# Minibinder substitutions against YtrA

The target was the bacterial HTH-type transcriptional repressor YtrA.

Target sequence: MIIINDRSPIPIYRQIVEALRREIFSGVYEPDSRFPSIRELSAELKVNPATISKAFQELESDNLIYFKRGQGAFVTPQNEDKVLKQIKIEIMRKIEEIVKNSVTMGLSRAHLKNIFETVLDNQEVK

Starting binder: SETLEEFFEELERVFEELREIRRRLERERRRNPGDEEAERLYRAFSFFFYQAAEVYAEFFDIYVRYRERRRR

Modelled complex:
Amino acid sequence: MIIINDRSPIPIYRQIVEALRREIFSGVYEPDSRFPSIRELSAELKVNPATISKAFQELESDNLIYFKRGQGAFVTPQNEDKVLKQIKIEIMRKIEEIVKNSVTMGLSRAHLKNIFETVLDNQEVK
Amino acid sequence: SETLEEFFEELERVFEELREIRRRLERERRRNPGDEEAERLYRAFSFFFYQAAEVYAEFFDIYVRYRERRRR
Repeated sequence: MIIINDRSPIPIYRQIVEALRREIFSGVYEPDSRFPSIRELSAELKVNPATISKAFQELESDNLIYFKRGQGAFVTPQNEDKVLKQIKIEIMRKIEEIVKNSVTMGLSRAHLKNIFETVLDNQEVK
Repeated sequence: SETLEEFFEELERVFEELREIRRRLERERRRNPGDEEAERLYRAFSFFFYQAAEVYAEFFDIYVRYRERRRR
């Protein structure tokens, strides 16, 4: 189930893209199965169809869904390398946001650099 | 190339190191009552750690579901 948080600083369009991407990666939709229509999602989420359409364009651009003439959208089969690449991108984006918020809470740039260097040095211990 | 299993094993190690850093900051705070910088650092890093842990948990769940699908 997709949950939209109106109070989040993340635009609703982005929240929809991220939620649908996670559902595709987690196997909610069978490969090559019919993907929900723009109208179905617009009604379910109570979001303007244009916003859903924008999310679909991004999913298609990332080759996560595809369209068949006269039949709507379908789920593109995924492979491990593609899933890993997209997971890394999304994790990095979320961590960047968390780092920015942590700086607001008083975690200085120097503190963050030292912390991550400590973690990285431990990874290189051989 | 790197696998999803290898990637999440590495993330787990990173989170164990972050957890240890949080524990060290907690001890430093307790040993220095009234030190506002120690308190601020502990709270800020704890905020970072728990937020990052939620991200890890979310994607670990996706990985587990992906792995189960591959076994079918």

All structures and effects described here came from prediction, not measurement, and may not reflect real binding.

## Step 1: E10R+E58R

The predicted interaction suffered badly with E10R+E58R, leaving the starting design as the incumbent, the best so far. Binder Glu10, in helix 1, had only grazed target Gln123, but Glu58, in helix 2, had formed a salt bridge with target Arg22. The variant could not be placed reliably. Reversing that charge plausibly turned attraction into repulsion, though Arg10 may also have contributed.

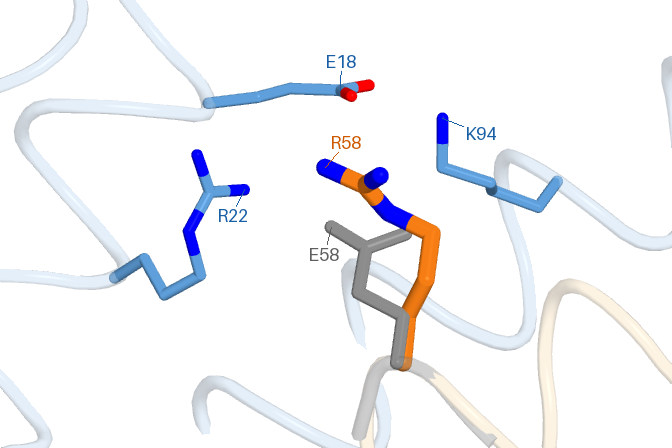
E58R with target Glu18, Arg22 and Lys94, showing the old side chain in gray, the new one in orange and target residues in blue. These views use one predicted model apiece and draw its polar contacts as dashes; a bond that most other predictions lack is treated as absent in the text.

## Step 2: R13H+Y66Q

Modelled with the target, R13H+Y66Q seemed a weaker binder than the incumbent. Binder position 13, in helix 1, was peripheral with either residue. In helix 2, Tyr66 had packed against target Glu80 and Val83 and hydrogen-bonded to the Glu80 backbone, whereas Gln66 only brushed target Phe25 and Val83. Binder Ile21 also lost target Ile115. These losses probably outweighed a new salt bridge from binder Glu58 to target Lys94.

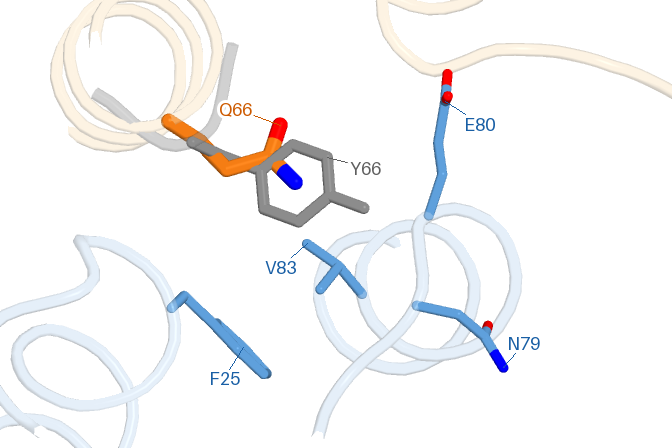
Y66Q with target Phe25, Asn79, Glu80 and Val83.

## Step 3: F47W+I62Y

F47W+I62Y was predicted to bind less tightly than the incumbent. In binder helix 2, Trp47 kept target Asn101 and Met105 and added Ile98 and Ser102, while Tyr62 kept target Arg22 but traded Phe25 for Ile87. Despite some new packing elsewhere, binder Glu17 lost its hydrogen bond to target Asn122, and binder Leu41 lost target His111. The larger rings may have shifted how the helices sat.

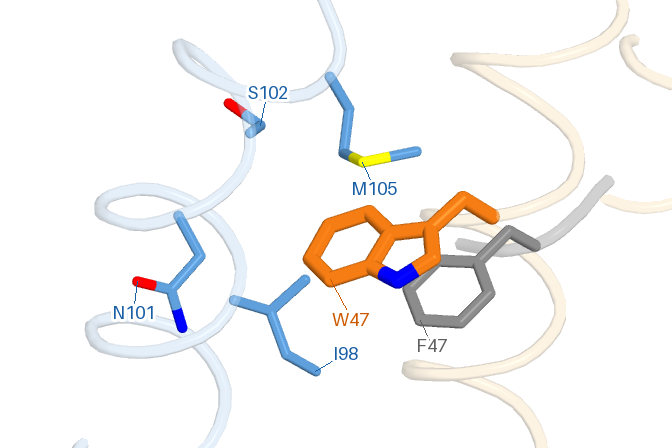
F47W with target Ile98, Asn101, Ser102 and Met105.

## Step 4: F7W+L18E

F7W+L18E severely impaired the predicted interaction. Both positions lay in binder helix 1, where Phe7 had rested against target Leu84, Lys88 and Ile91, and Leu18 had skimmed target Ile115 and Val119. No dependable complex emerged. Tryptophan may have been too bulky, or glutamate unwelcome beside a hydrophobic surface.

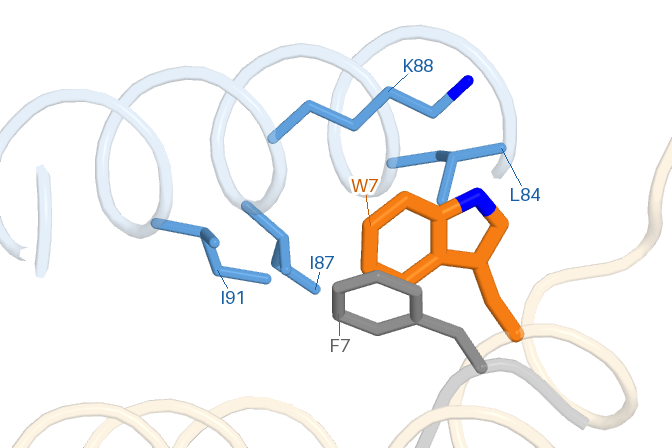
F7W with target Leu84, Ile87, Lys88 and Ile91.

## Step 5: E37V+F48Y

In the model, E37V+F48Y appeared to be a much weaker binder. In binder helix 2, Glu37 had made only marginal contact with target His111, while Phe48 had nestled against target Ile98, Val99 and Phe116. The variant's position was uncertain. A hydroxyl is costly to bury among nonpolar side chains, making Tyr48 the likelier cause.

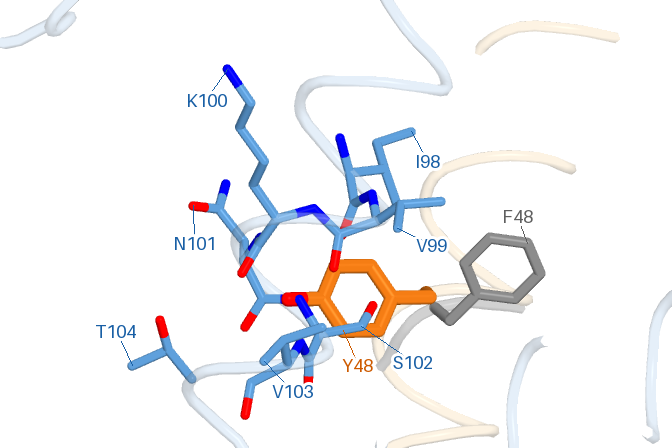
F48Y, with the variant laid onto the earlier design's pose, beside target Ile98, Val99 and Ser102.

## Step 6: F59A+I62A

F59A+I62A was expected to bind far less tightly than the incumbent. In binder helix 2, Phe59 had covered target Ile87, Glu90, Ile91 and Lys94, and Ile62 had covered target Arg22 and Phe25. The model found no convincing arrangement, probably because two alanines left too little side chain to fill this stretch of the interface.

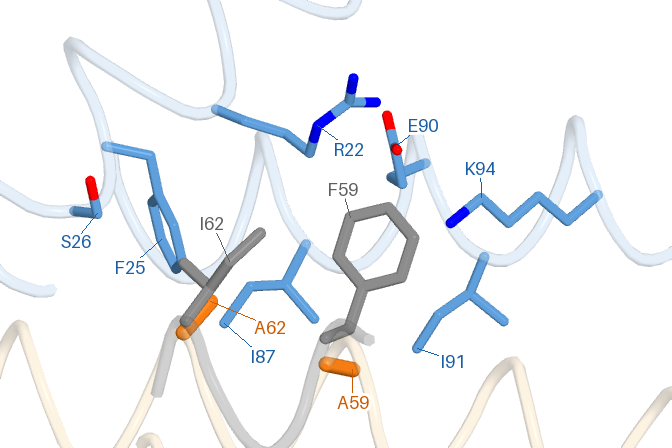
F59A+I62A with target Arg22, Phe25, Ile87 and Ile91.

## Step 7: E10D+L11R

The computed interaction deteriorated sharply with E10D+L11R, and no reliable complex formed. In binder helix 1, Glu10 and Leu11 had only lightly touched target Gln123 and Ile91, respectively, so lost contacts explained little. Arginine may have brought charge into a hydrophobic region, and aspartate tends to destabilize helices.

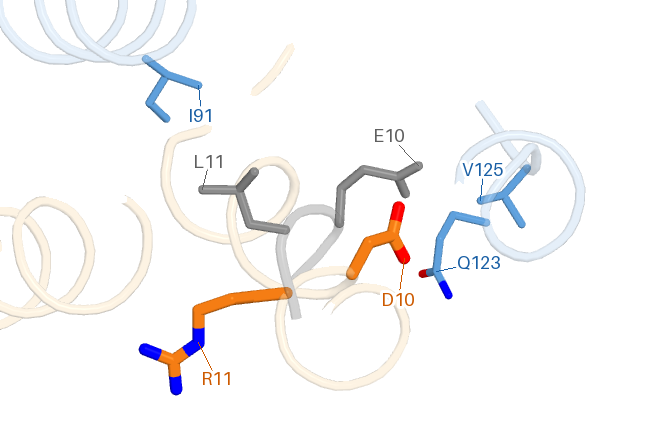
E10D+L11R with target Ile91, Gln123 and Val125.

## Step 8: E2I+I62V

E2I+I62V seemed a weaker binder when modelled. Glu2, in the binder's N-terminal loop, had packed against target Leu84 and formed a salt bridge with target Lys88; Ile2 merely grazed Leu84. In helix 2, Val62 retained target Arg22 and Phe25 and added Ser26. Binder Ile21 lost target Ile115, but the missing salt bridge was the most direct explanation.

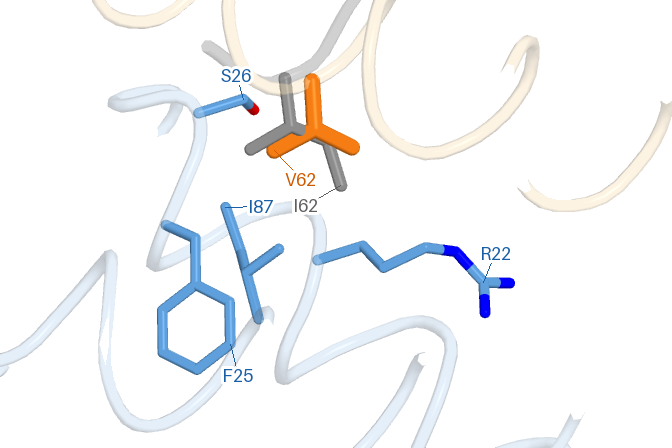
I62V with target Arg22, Phe25, Ser26 and Ile87.

## Step 9: L4Q+F45R

Predicted binding of L4Q+F45R fell far below the incumbent's. Binder Leu4, in helix 1, had packed against target Glu80, Val83 and Leu84, with a backbone hydrogen bond to Glu80. Phe45, in helix 2, had lain against target Leu107 and Ile115. The variant had no settled position, plausibly because polar residues now faced two separate hydrophobic patches.

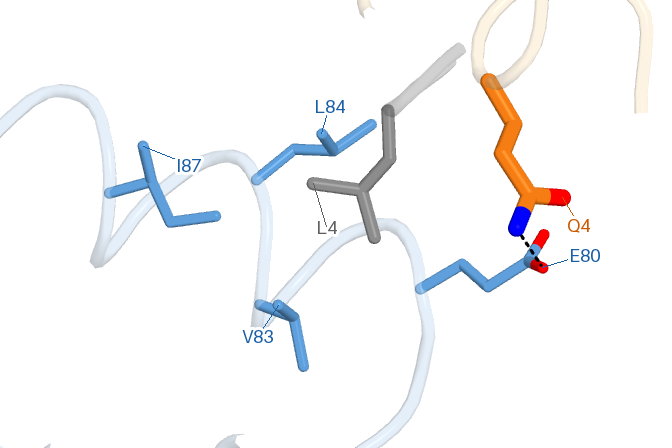
L4Q with target Glu80, Val83, Leu84 and Ile87.

## Step 10: E2P+L18Y

The modelled interaction suffered heavily with E2P+L18Y, which could not be docked with confidence. Proline in the binder's N-terminal loop could not supply Glu2's salt bridge to target Lys88. In helix 1, tyrosine may have crowded the space where Leu18 had lightly met target Ile115 and Val119.

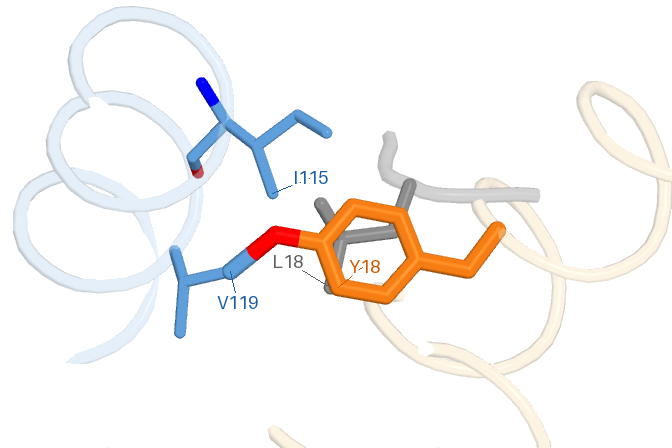
L18Y with target Ile115 and Val119.

## Step 11: L18M+I62K

L18M+I62K looked a far weaker binder in the model, with no trustworthy placement. In binder helix 2, lysine put a positive charge where Ile62 had packed against target Arg22 and Phe25, probably a poor match for both. Methionine was a milder change in helix 1, but every variant replacing Leu18 had fared badly, so that leucine may have mattered more than its faint contacts suggested.

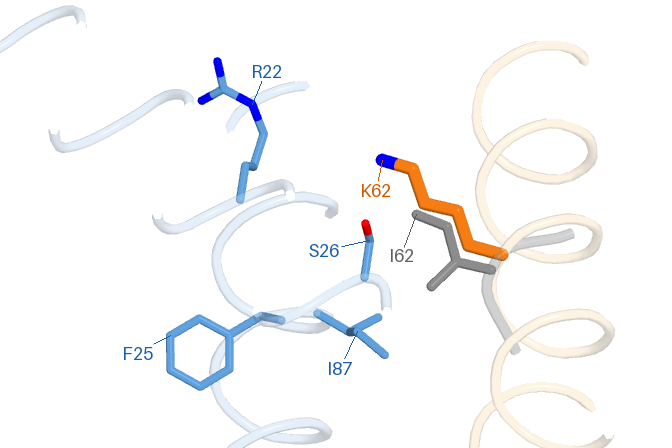
I62K with target Arg22, Phe25, Ser26 and Ile87.

## Step 12: A44F+R70S

A44F+R70S was predicted to bind much less tightly than the incumbent. In binder helix 2, Ala44 had fitted against target Met105 and Leu107, while Arg70 had scarcely reached target Glu80. The resulting complex was unreliable. A site that accommodated a methyl group may have had no room for a phenyl ring.

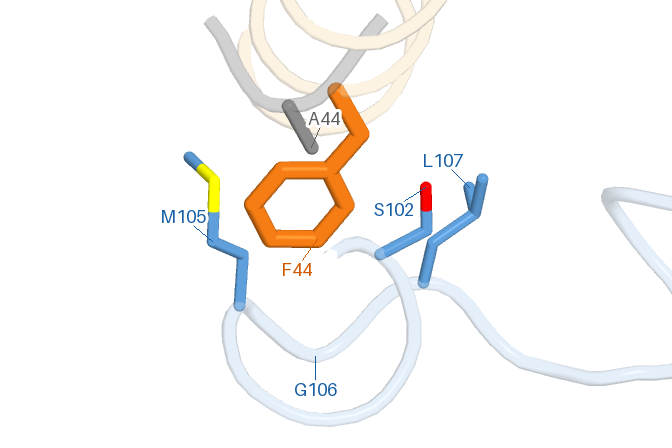
A44F with target Ser102, Met105, Gly106 and Leu107.

## Step 13: E17Q+A44E

E17Q+A44E greatly weakened the predicted interaction and left the binding position unresolved. Binder Glu17, in helix 1, had packed against target Val119 and Asn122 and hydrogen-bonded to the latter, as glutamine could in principle also do. In helix 2, Glu44 brought bulk and charge toward target Met105 and Leu107. Together with step 12, this suggested a need for a small residue, although neither step isolated it.

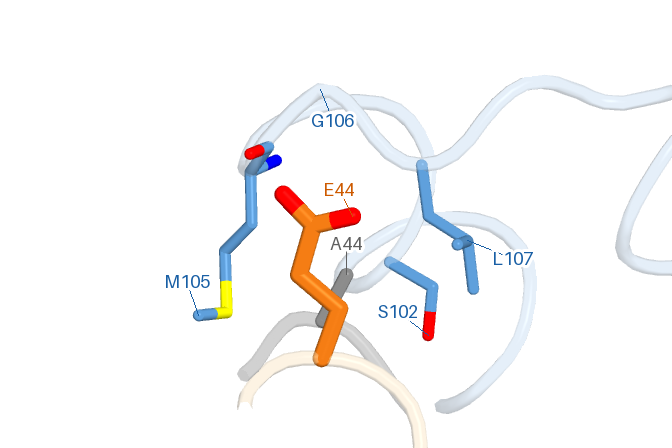
A44E with target Ser102, Met105, Gly106 and Leu107.

## Step 14: F47Y+I62V

Modelled in complex, F47Y+I62V seemed a stronger binder, and it became the incumbent. In binder helix 2, Tyr47 preserved the packing against target Asn101 and Met105, added Ser102 and hydrogen-bonded to Asn101. Val62 kept target Arg22 and Phe25. Unlike the hydrophobic site at binder position 48, this site offered tyrosine a polar partner. That plausibly explained the gain, though Tyr47 was never tested without Val62.

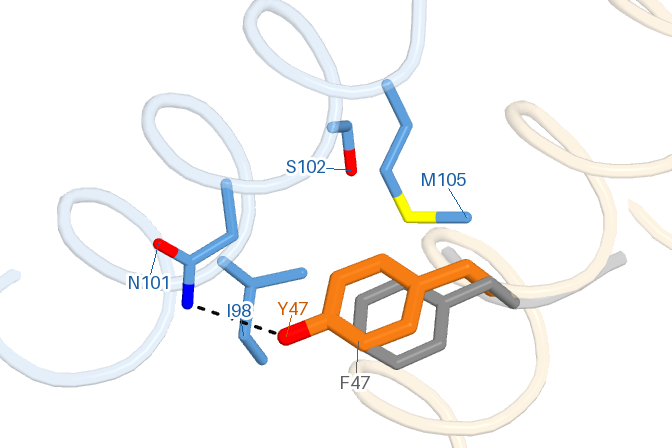
F47Y with target Ile98, Asn101, Ser102 and Met105.

## Step 15: F7Y+F59Y

F7Y+F59Y was expected to bind about as tightly as the incumbent, which stayed in place. Binder Tyr7, in helix 1, retained target Leu84, Lys88 and Ile91, and Tyr59, in helix 2, retained target Ile87, Glu90, Ile91 and Lys94. Binder Phe48 lost target Phe116. The hydroxyls appeared to be tolerated but gained no hydrogen bonds to the target.

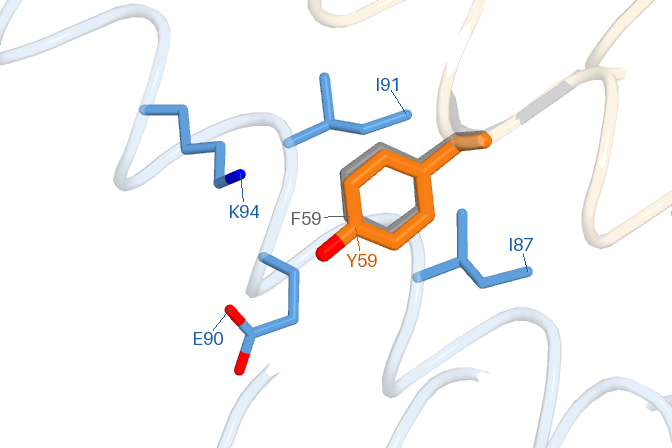
F59Y with target Ile87, Glu90, Ile91 and Lys94.

## Step 16: T3F+R69F

The predicted interaction suffered greatly with T3F+R69F, which yielded no credible complex. Thr3, in the binder's N-terminal loop, had only brushed target Glu80 and Leu84. Arg69, late in helix 2, had packed against target Gly27 and hydrogen-bonded to its backbone. A phenylalanine side chain cannot make that bond, though this alone may not explain so large a drop.

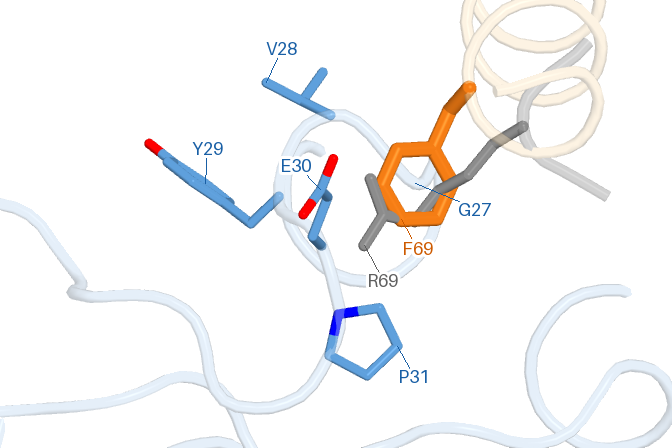
R69F with target Gly27, Val28, Tyr29, Glu30 and Pro31.

## Step 17: F59Y+Y66R

F59Y+Y66R appeared a stronger binder in the model and replaced the incumbent. In binder helix 2, Tyr59 kept target Ile87, Glu90 and Ile91 and exchanged Lys94 for Arg22. Arg66 kept target Val83 and replaced tyrosine's hydrogen bond to the target Glu80 backbone with a salt bridge to its side chain. It also hydrogen-bonded to the target Phe25 backbone, packed against target Ser26 and made a backbone-to-backbone hydrogen bond with it.

Nearby, binder Arg65 and Arg70 gained salt bridges to target Glu23 and Glu80, respectively, and binder Val62 reached target Ser26, while binder Leu4 lost target Glu80. Since F59Y had been part of a neutral pair in step 15, Arg66 was the likelier source of the gain, though it was not tested alone.

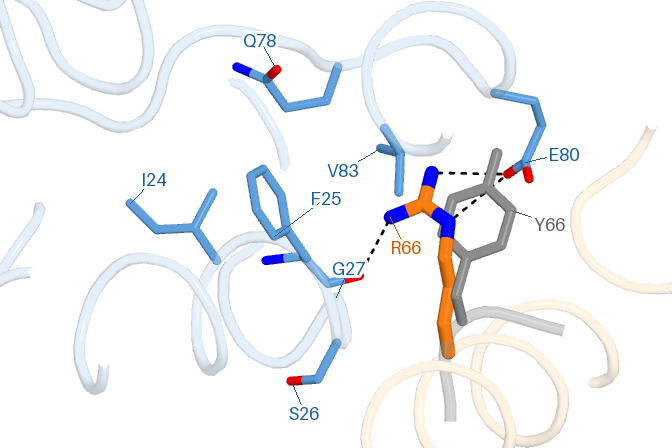
Y66R with target Phe25, Ser26, Glu80 and Val83.

## Final design

The best design carried F47Y+F59Y+I62V+Y66R. It was predicted to bind far better than the starting design, with a confidently modelled interface.

Final binder: SETLEEFFEELERVFEELREIRRRLERERRRNPGDEEAERLYRAFSYFFYQAAEVYAEYFDVYVRRRERRRR

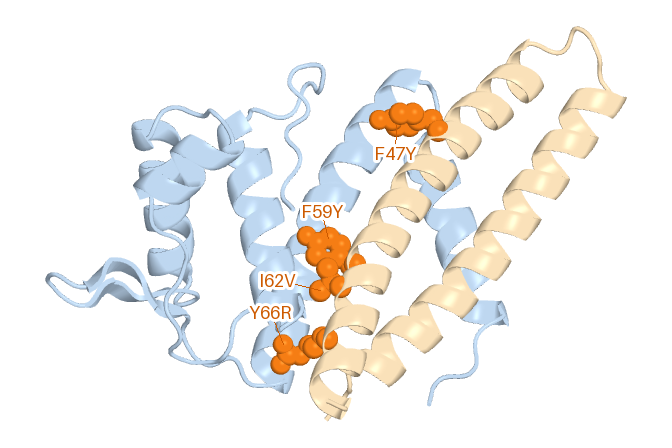
The whole final complex, with the target in pale blue, the binder in pale orange and side chains differing from the start as orange spheres.

## What the target wants from a binder

Because substitutions came in pairs, preferences at single positions remained inferences. The predictions favored hydrophobic packing along the target's helices: binder Leu4 against target Val83 and Leu84, Phe45 against target Leu107 and Ile115, and Phe48 against target Ile98, Val99 and Phe116. Binder positions 7 and 59, both meeting target Ile91, accepted phenylalanine or tyrosine. Position 44 appeared to need alanine's small size, and position 62 a medium-sized nonpolar residue such as valine or isoleucine.

Around this core, the predictions favored polar groups with specific partners: binder Glu2 with target Lys88, Glu17 with target Asn122, Tyr47 with target Asn101, and Glu58 with target Arg22 and Lys94. Arginines near the end of binder helix 2 suited target Glu23, Glu80 and the backbone around Phe25.

The predictions disfavored polar or charged replacements at binder positions 4, 45 and 48, added bulk at 44, tryptophan at 7 or 47, alanines at 59 and 62, and positive charge at 58 or 62. Light contact did not guarantee a safe substitution, since every variant altering binder Glu10, Leu11 or Leu18 was predicted to bind far more weakly.